# A helical minibinder against cingulin

A lone tyrosine stands among the many leucines of a long, helical site on our target, a protein listed as cingulin from Enterococcus. Facing it is a two-helix minibinder of 65 residues.

Target sequence: MEQTNNSKLRTEYNQKIIETEQQIDVLTHTKRQLQDLSELLEGDLVRDLRNLQNLNQELVSGGNREASWFQEDLIDRQRKLKQYLQQKNQEFNQECFSMTEQLNEERIQFQEERNKLPWD

Starting binder: MPTTRERIREISERALDDLIKAREAEVRIAEAMIEFEDSDGDDAREILRSAIEAERELRAALARR

Structure prediction before any mutation:
């Protein structure tokens, strides 16, 4: 009776360990996917915003007074957008790191509880 | 209390939404530039079109989660 109960508990802990390992794998894959998307976006933004700034400068040099007034606004918008993306990347990385640490602690705890069970 | 799978999905959805907002800001910058041009700004319009398409792809990815 108790031998069967310890064997069932050991199996249950093993299943929880496997589930936790699977969750860590899902989180790792998700993190890589979003990092790849963020890197592509950052590259696009650097190129596109540089091109827009060059176009604005051509209009300013050609005497377009509205483009001259817009130039400071364009620089400010570009700075704010880069800062926004940097901040959001940092927040995302911190969230993923914190959750990975939590899942690893849970996995180790299940392993320790399983290892405490008597053998029969 | 949200499950671990729900928490992973929430982090992913928030990250996608942040990227969508960055693309929206890029679109608004391109639109503002087009308003100040005297002629058809083909280069600025191409940037706008590309940014709109990229935003649509991110929104589709978010909807699939």
């Amino acid at each position: 009776m108790e031998q069967t109960n310890n064997s069932k508990l050991r199996t249950e802990y093993n299943q929880k360990i496997i589930e936790t390992e699977q969750q860590i794998d899902v989180l790792t894959h998700t993190k890589r996917q979003l990092q790849d998307l963020s890197e592509l976006l950052e590259g696009d933004l650097v190129r596109d915003l540089r091109n827009l700034q060059n176009l604005n400068q051509e209009l300013v040099s050609g005497g377009n007074r509205e483009a001259s007034w817009f130039q400071e606004d364009l620089i400010d918008r570009q700075r704010k957008l880069k800062q926004y993306l940097q901040q959001k990347n940092q927040e995302f990385n911190q969230e993923c790191f914190s959750m990975t640490e939590q899942l690893n602690e849970e996995r180790i705890q299940f392993q320790e509880e399983r290892n405490k069970l008597p053998w029969d | 209390m949200p499950t671990t799978r729900e928490r992973i999905r929430e982090i992913s959805e928030r990250a996608l939404d942040d990227l969508i907002k960055a693309r929206e800001a890029e679109v608004r910058i391109a639109e503002a530039m087009i308003e100040f041009e005297d002629s058809d700004g083909d280069d600025a319009r191409e940037i706008l079109r590309s940014a709109i398409e990229a935003e649509r792809e991110l929104r589709a990815a978010l909807a699939r989660r």

Every structure here, and every gain, loss or tie, is a computational estimate rather than a measurement. The binder's first helix makes most of the contacts, and each mutant is built from, and compared with, the best design so far.

## The second helix and the central leucines

What happens with isoleucine in place of the binder's Ser50? The calculation strongly disfavors it. Ser50, on the second helix, has no steady contact with the target, yet the mutant cannot be docked with confidence. The contacts do not explain why.

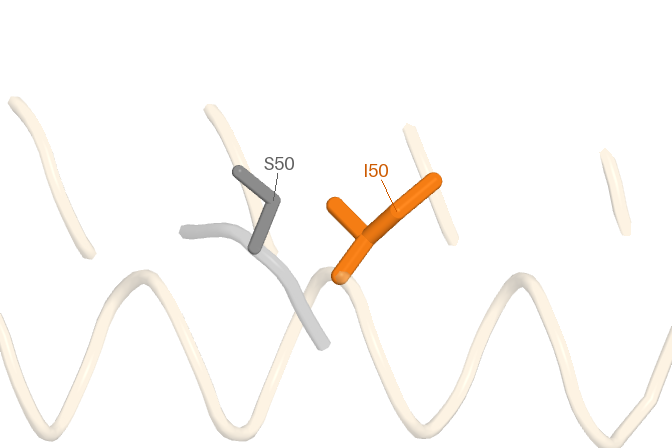
Isoleucine in place of Ser50, overlaid on the earlier pose, with the old side chain gray, the new one orange and no target residue (blue in other close-ups) near enough to draw. Here and below, any dashes link polar atoms that lie close in one sampled model; the description keeps to bonds found in a majority of the models.

How about glutamine in place of Leu16 and aspartate in place of Leu58? This mutant underperforms badly in silico. Leu16 rests against the target's Leu34, while Leu58 grazes its Leu37. No reliable pose emerges, perhaps because polar groups are poor partners for those leucines.

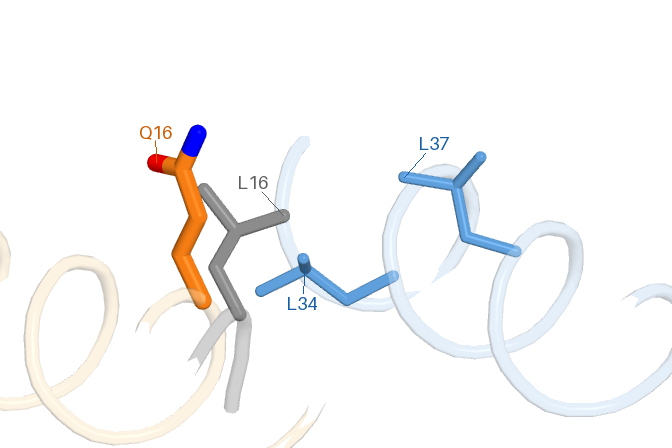
Glutamine in place of Leu16, with the target's Leu34 and Leu37.

What comes of serine in place of Asp18 and aspartate in place of Glu26? The pair is heavily disfavored by the calculation. Asp18 lies against the target's Lys88, and Glu26 against its Leu45 and Asp48. Shortening Glu26 keeps a negative charge that was already close to Asp48 and may cost packing, but the pose is too uncertain to tell.

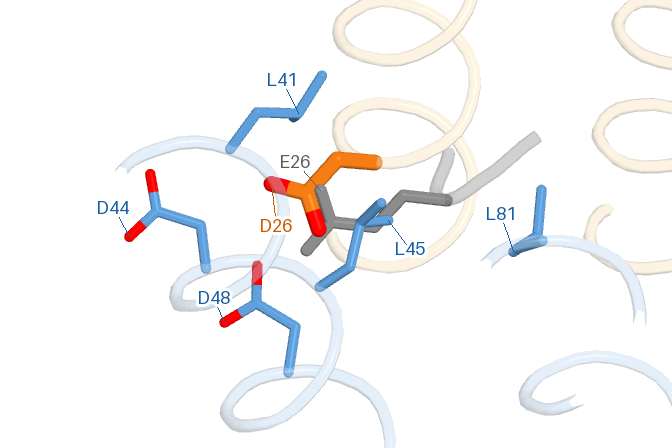
Aspartate in place of Glu26, with the target's Leu41, Asp44, Leu45 and Asp48.

And lysine in place of Leu19, with leucine in place of Ile29? The mutant underperforms by a wide margin in silico. Leu19 covers the target's Leu37, Ser38 and Leu41, whereas lysine keeps only Ser38. Leu29 still meets the target's Arg77 but trades Leu49 for Leu74. A charge beside the leucines is a plausible culprit, though either edit could contribute.

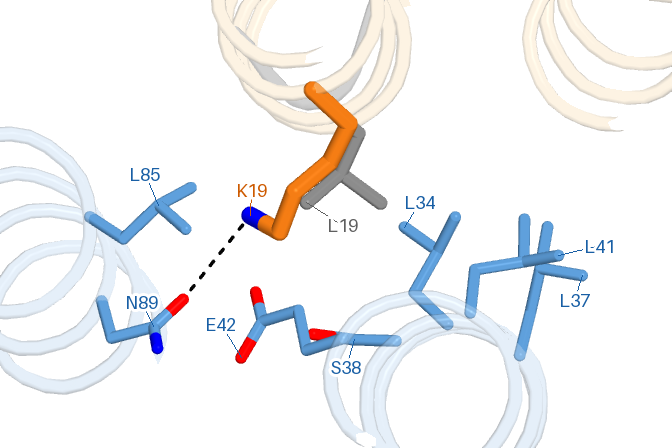
Lysine in place of Leu19, with target residues including Leu37, Ser38 and Leu41.

## Along the first helix and out to the tail

What does the calculation make of serine in place of Ile8 and histidine in place of Arg28? It disfavors them sharply. Ile8 nestles among the target's Val26, Leu27, Thr30 and Met99, while Arg28 only brushes its Arg77. The mutant has no dependable pose, and small, polar serine may leave that greasy patch unfilled.

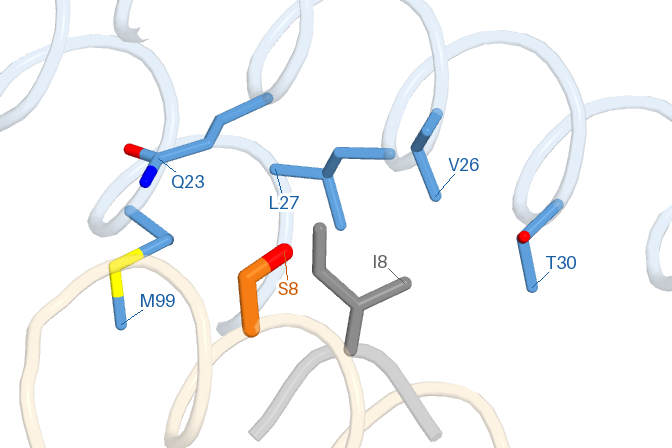
Serine in place of Ile8, with the target's Val26, Leu27, Thr30 and Met99.

How do valine in place of Lys21 and valine in place of Ala25 fare? Together they underperform severely in silico. Lys21 skims the target's Tyr84, and Ala25 sits against its Leu81. Valine branches close to the backbone and is less comfortable in a helix than either, which might explain why no convincing pose is found.

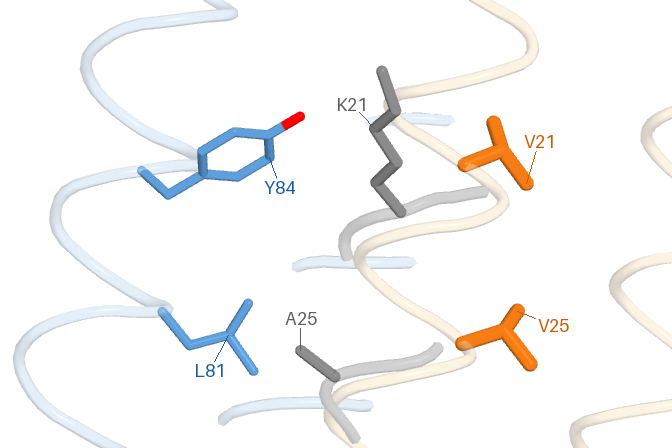
Valines in place of Lys21 and Ala25, overlaid on the earlier pose, with the target's Leu81 and Tyr84.

What about glutamine in place of Leu58 and tyrosine in place of Arg65, at the binder's tail? These are strongly disfavored by the calculation. Their light contacts with the target's Leu37, Gln33 and Leu34 fade. The binder's Thr4, Ile8 and Ala15 also lose packing, so edits at the margin may unsettle the main helix.

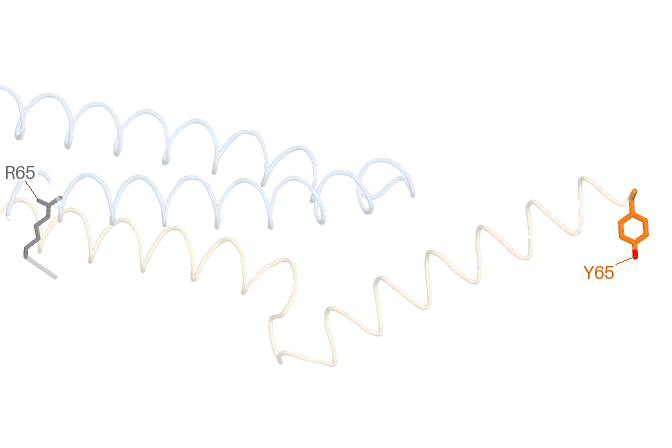
Tyrosine in place of Arg65, with the old binder overlaid on the new pose and no target residue near enough to draw.

## Around Tyr84 and the binder's N-terminal end

What follows from alanine in place of Asp18? The calculation favors it, and this mutant becomes the best design so far. Aspartate touches the target's Lys88 without forming a salt bridge. Alanine keeps that contact and adds the target's Tyr84. A methyl group probably suits the ring and lysine's hydrocarbon stem better than a carboxylate does, and alanine also forms helices readily.

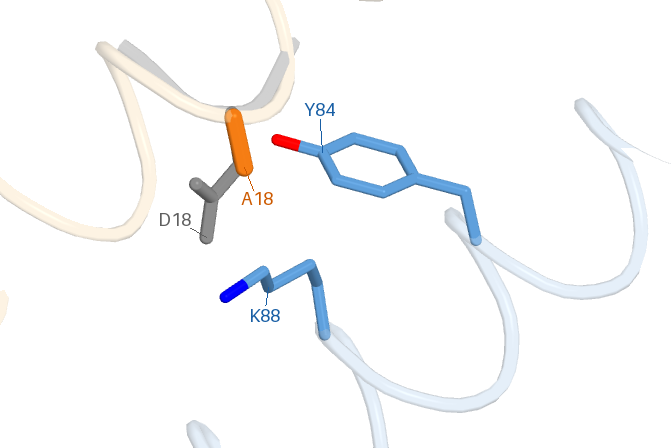
Alanine in place of Asp18, with the target's Tyr84 and Lys88.

With Ala18 carried forward, how do glutamate in place of Ile8 and asparagine in place of Arg23 perform? They underperform drastically in silico. One edit puts a charge where Ile8 fills its nonpolar patch. The other removes the arginine that lies on the target's Leu41 and forms a salt bridge with its Asp44. Either could account for the uncertain pose.

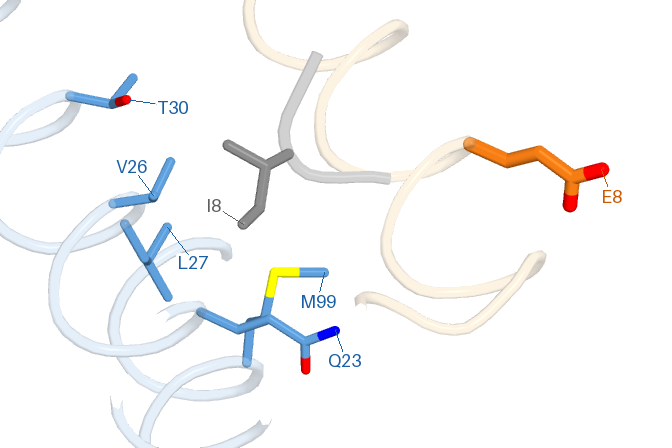
Glutamate in place of Ile8, overlaid on the earlier pose, with the target's Val26, Leu27, Thr30 and Met99.

What of tyrosine in place of Ala18 and leucine in place of Glu37? The mutant is heavily disfavored by the calculation. Tyr18 extends beyond the target's Tyr84 and Lys88 to Leu85, Asn89 and Phe92, and hydrogen bonds to Asn89. Leu37 loses Glu37's faint contacts with the target's Leu55 and Asn56. The contacts give no clear cause, and touching more of the target evidently guarantees nothing.

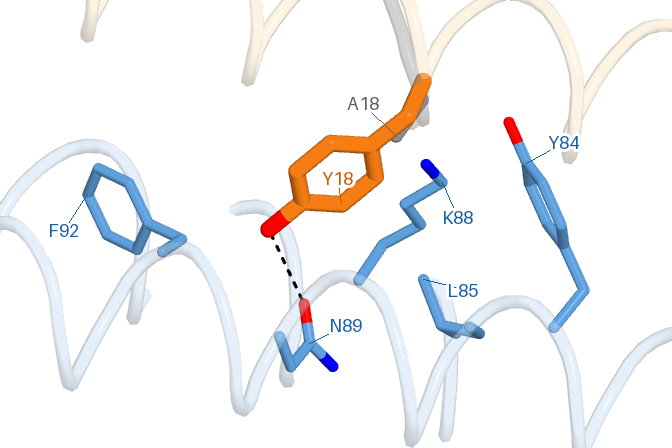
Tyrosine in place of Ala18, with the target's Tyr84, Leu85, Lys88, Asn89 and Phe92.

Where do tryptophan in place of Arg5 and leucine in place of Ala22 lead? To a mutant that greatly underperforms in silico. Trp5 presses on the target's Gln22, Gln23 and Val26, which arginine only skims, and hydrogen bonds to Glu19. Leu22 adds the target's Leu41 and Tyr84 to alanine's contact with Leu85. But the pose shifts, and the binder's Ile8 loses Val26 and Thr30, suggesting that the extra bulk displaces the helix.

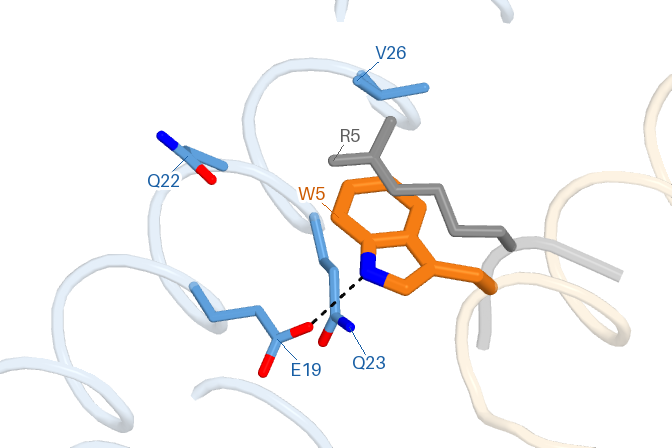
Tryptophan in place of Arg5, with the target's Glu19, Gln22, Gln23 and Val26.

What does glutamate in place of Ile8 do alone? The calculation disfavors it strongly. Where isoleucine packs among the target's Val26, Leu27, Thr30 and Met99, glutamate yields no trustworthy pose. This edit is damaging by itself, probably because burying a carboxylate strips away its water without offering a compensating partner.

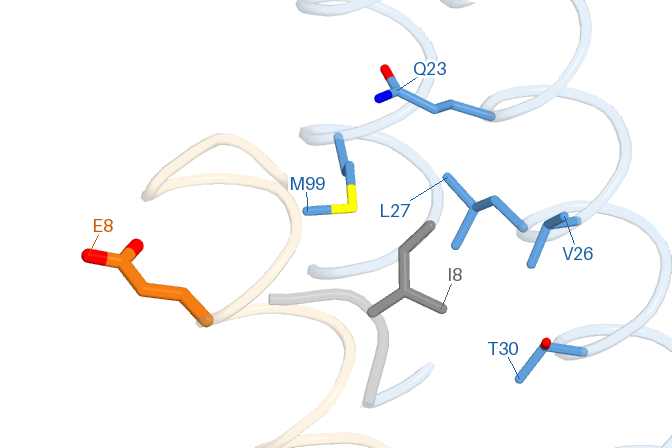
Glutamate alone in place of Ile8, overlaid on the earlier pose, with the target's Val26, Leu27, Thr30 and Met99.

## From Asp44 to the Phe70 end

How does a mutant with tyrosine in place of Arg23 and isoleucine in place of Met33 compare? It underperforms badly in silico. Met33 reaches the target's Leu52, Asn56 and Phe70, and tyrosine cannot reproduce Arg23's salt bridge to Asp44. Both mutants lacking Arg23 have no settled pose, which hints that the bridge matters, although each carries another edit.

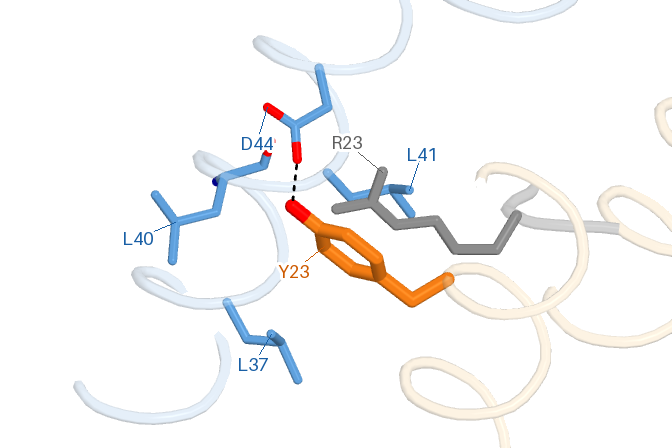
Tyrosine in place of Arg23, with the target's Leu37, Leu40, Leu41 and Asp44.

And phenylalanine in place of Arg28, with alanine in place of Met33? The calculation rates this about level, so neither edit is kept. Phe28 leans more fully on the target's Arg77, while Ala33 retains Leu52 and Phe70 but loses Asn56. Methionine's length may be dispensable, or the edits may offset each other.

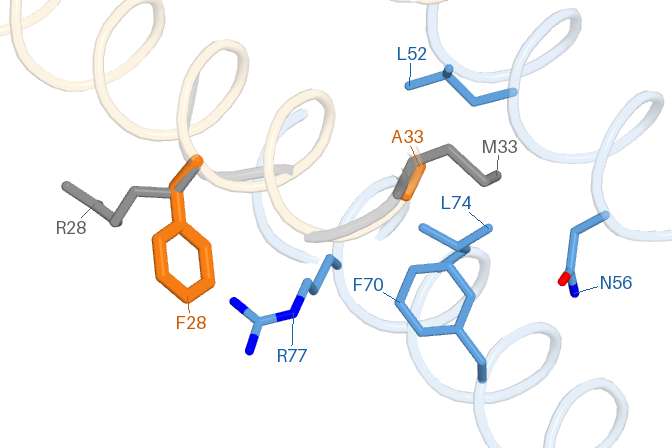
Phenylalanine in place of Arg28 and alanine in place of Met33, with the target's Leu52, Asn56, Phe70 and Arg77.

What happens with valine in place of Met33 and lysine in place of Phe36? This mutant outperforms the best design so far in silico, and both edits are carried forward. Val33 keeps the target's Leu52 and Phe70 and exchanges polar Asn56 for nonpolar Leu74. Phe36 lies against the target's Glu66, Ala67 and Phe70; lysine gives up Ala67, holds Phe70 and forms a salt bridge with Glu66. Both look like better chemical matches, but their contributions cannot be separated.

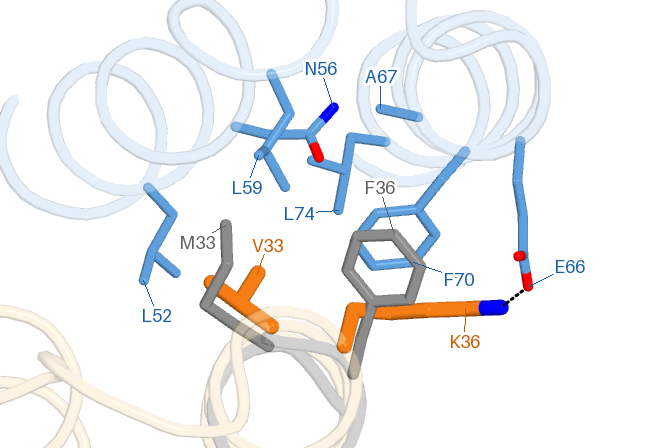
Valine in place of Met33 and lysine in place of Phe36, with target residues including Leu52, Glu66, Phe70 and Leu74.

What about valine in place of Ala25 on its own? It makes little difference in silico and is not kept. Either side chain rests on the target's Leu81. Suspicion for the earlier double-valine result therefore shifts toward Val21 or the combination, though the surrounding design has changed.

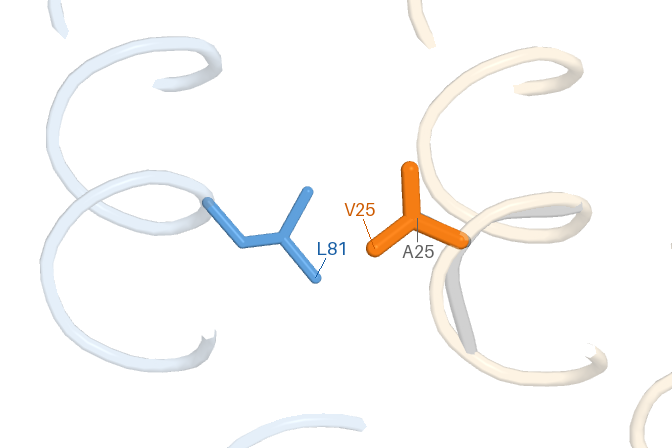
Valine in place of Ala25, with the target's Leu81.

How does leucine in place of Ala44, on the second helix, fare? It is sharply disfavored by the calculation. Alanine just grazes the target's Leu52 and Leu55. Leucine packs against Leu55, but the salt bridge from the binder's Lys36 to Glu66 disappears, possibly because the larger group nudges this end out of position.

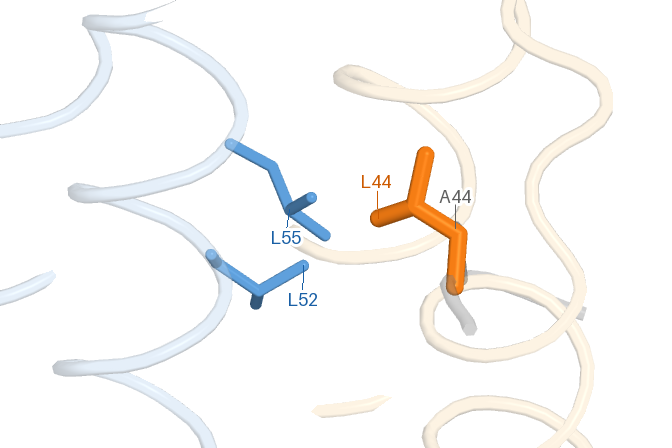
Leucine in place of Ala44, with the target's Leu52 and Leu55.

## The rim and the Arg77 flank

What comes of proline in place of Arg5 and glutamate in place of Arg28? The result is roughly a tie in silico, and neither is adopted. Position 5 still brushes the target's Gln23, and position 28 its Arg77, with no salt bridge from glutamate. Both seem peripheral, and proline is often tolerated near the start of a helix.

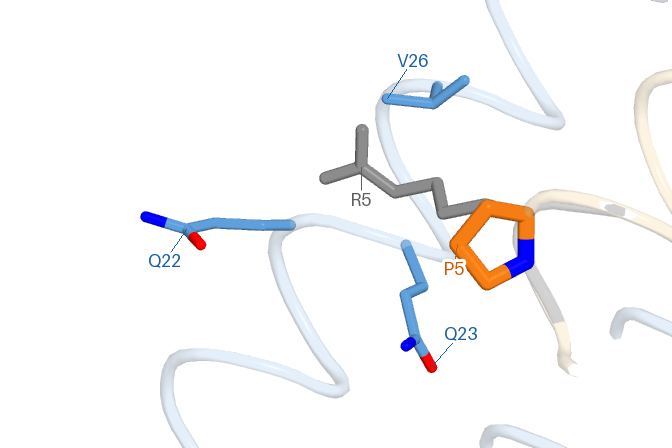
Proline in place of Arg5, with the target's Gln22, Gln23 and Val26.

And glutamine in place of Ile29, with lysine in place of Arg65? The calculation disfavors the pair by a wide margin. Gln29 keeps the target's Arg77 and hydrogen bonds to Gln78, but lets go of Leu49. Lys65, like arginine, stays at the fringe. Leucine at position 29 also lost Leu49, so that contact may matter, though neither edit was tested alone.

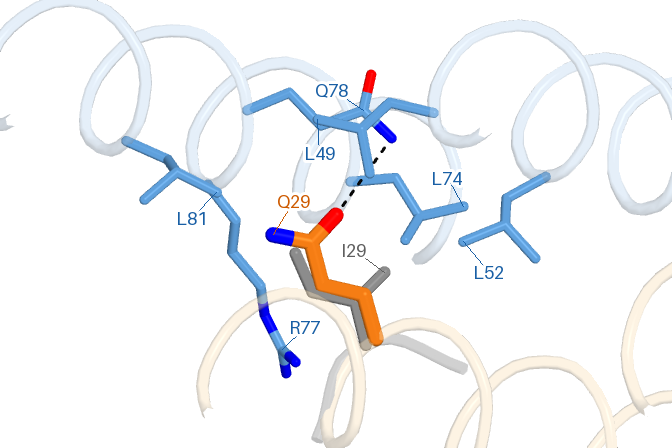
Glutamine in place of Ile29, with target residues including Leu49, Arg77 and Gln78.

## What this target wants

The best design overall has alanine in place of Asp18, valine in place of Met33 and lysine in place of Phe36. It far outperforms the start in silico, with a confidently predicted interface.

Final binder: MPTTRERIREISERALDALIKAREAEVRIAEAVIEKEDSDGDDAREILRSAIEAERELRAALARR

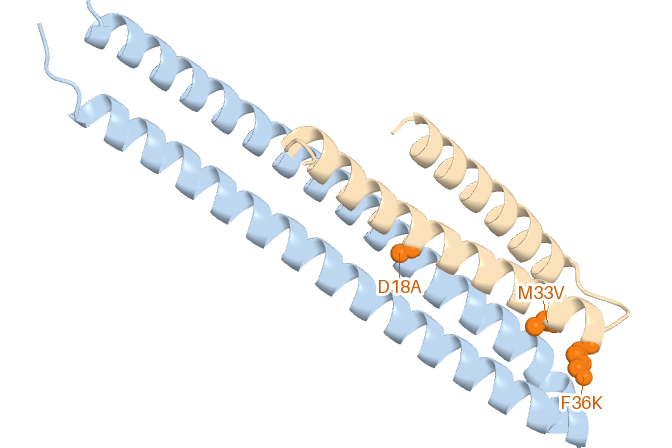
The final complex, with the target pale blue, the binder pale orange and the side chains that differ from the start as orange spheres.

The predictions favor a nonpolar stripe along the binder's first helix. The clearest case is Ile8, in the target's Val26, Leu27, Thr30 and Met99 patch. Paired edits also point to keeping Leu16 on the target's Leu34, Leu19 on its Leu37 and Ile29 on its Leu49. Position 18 does best as alanine beside the target's Tyr84, and compact Val33 fits against its Leu52, Phe70 and Leu74.

Around that stripe, the favored design pairs positive side chains with the target's acids: Arg23 with Asp44, Lys36 with Glu66, and the untested Arg14 with Glu95.

The calculations argue against charged or polar groups in the nonpolar stripe, extra bulk at binder position 44 and isoleucine at position 50. Large side chains at positions 18 and 22 also deserve caution, since the mutants carrying them gain contacts yet are heavily disfavored.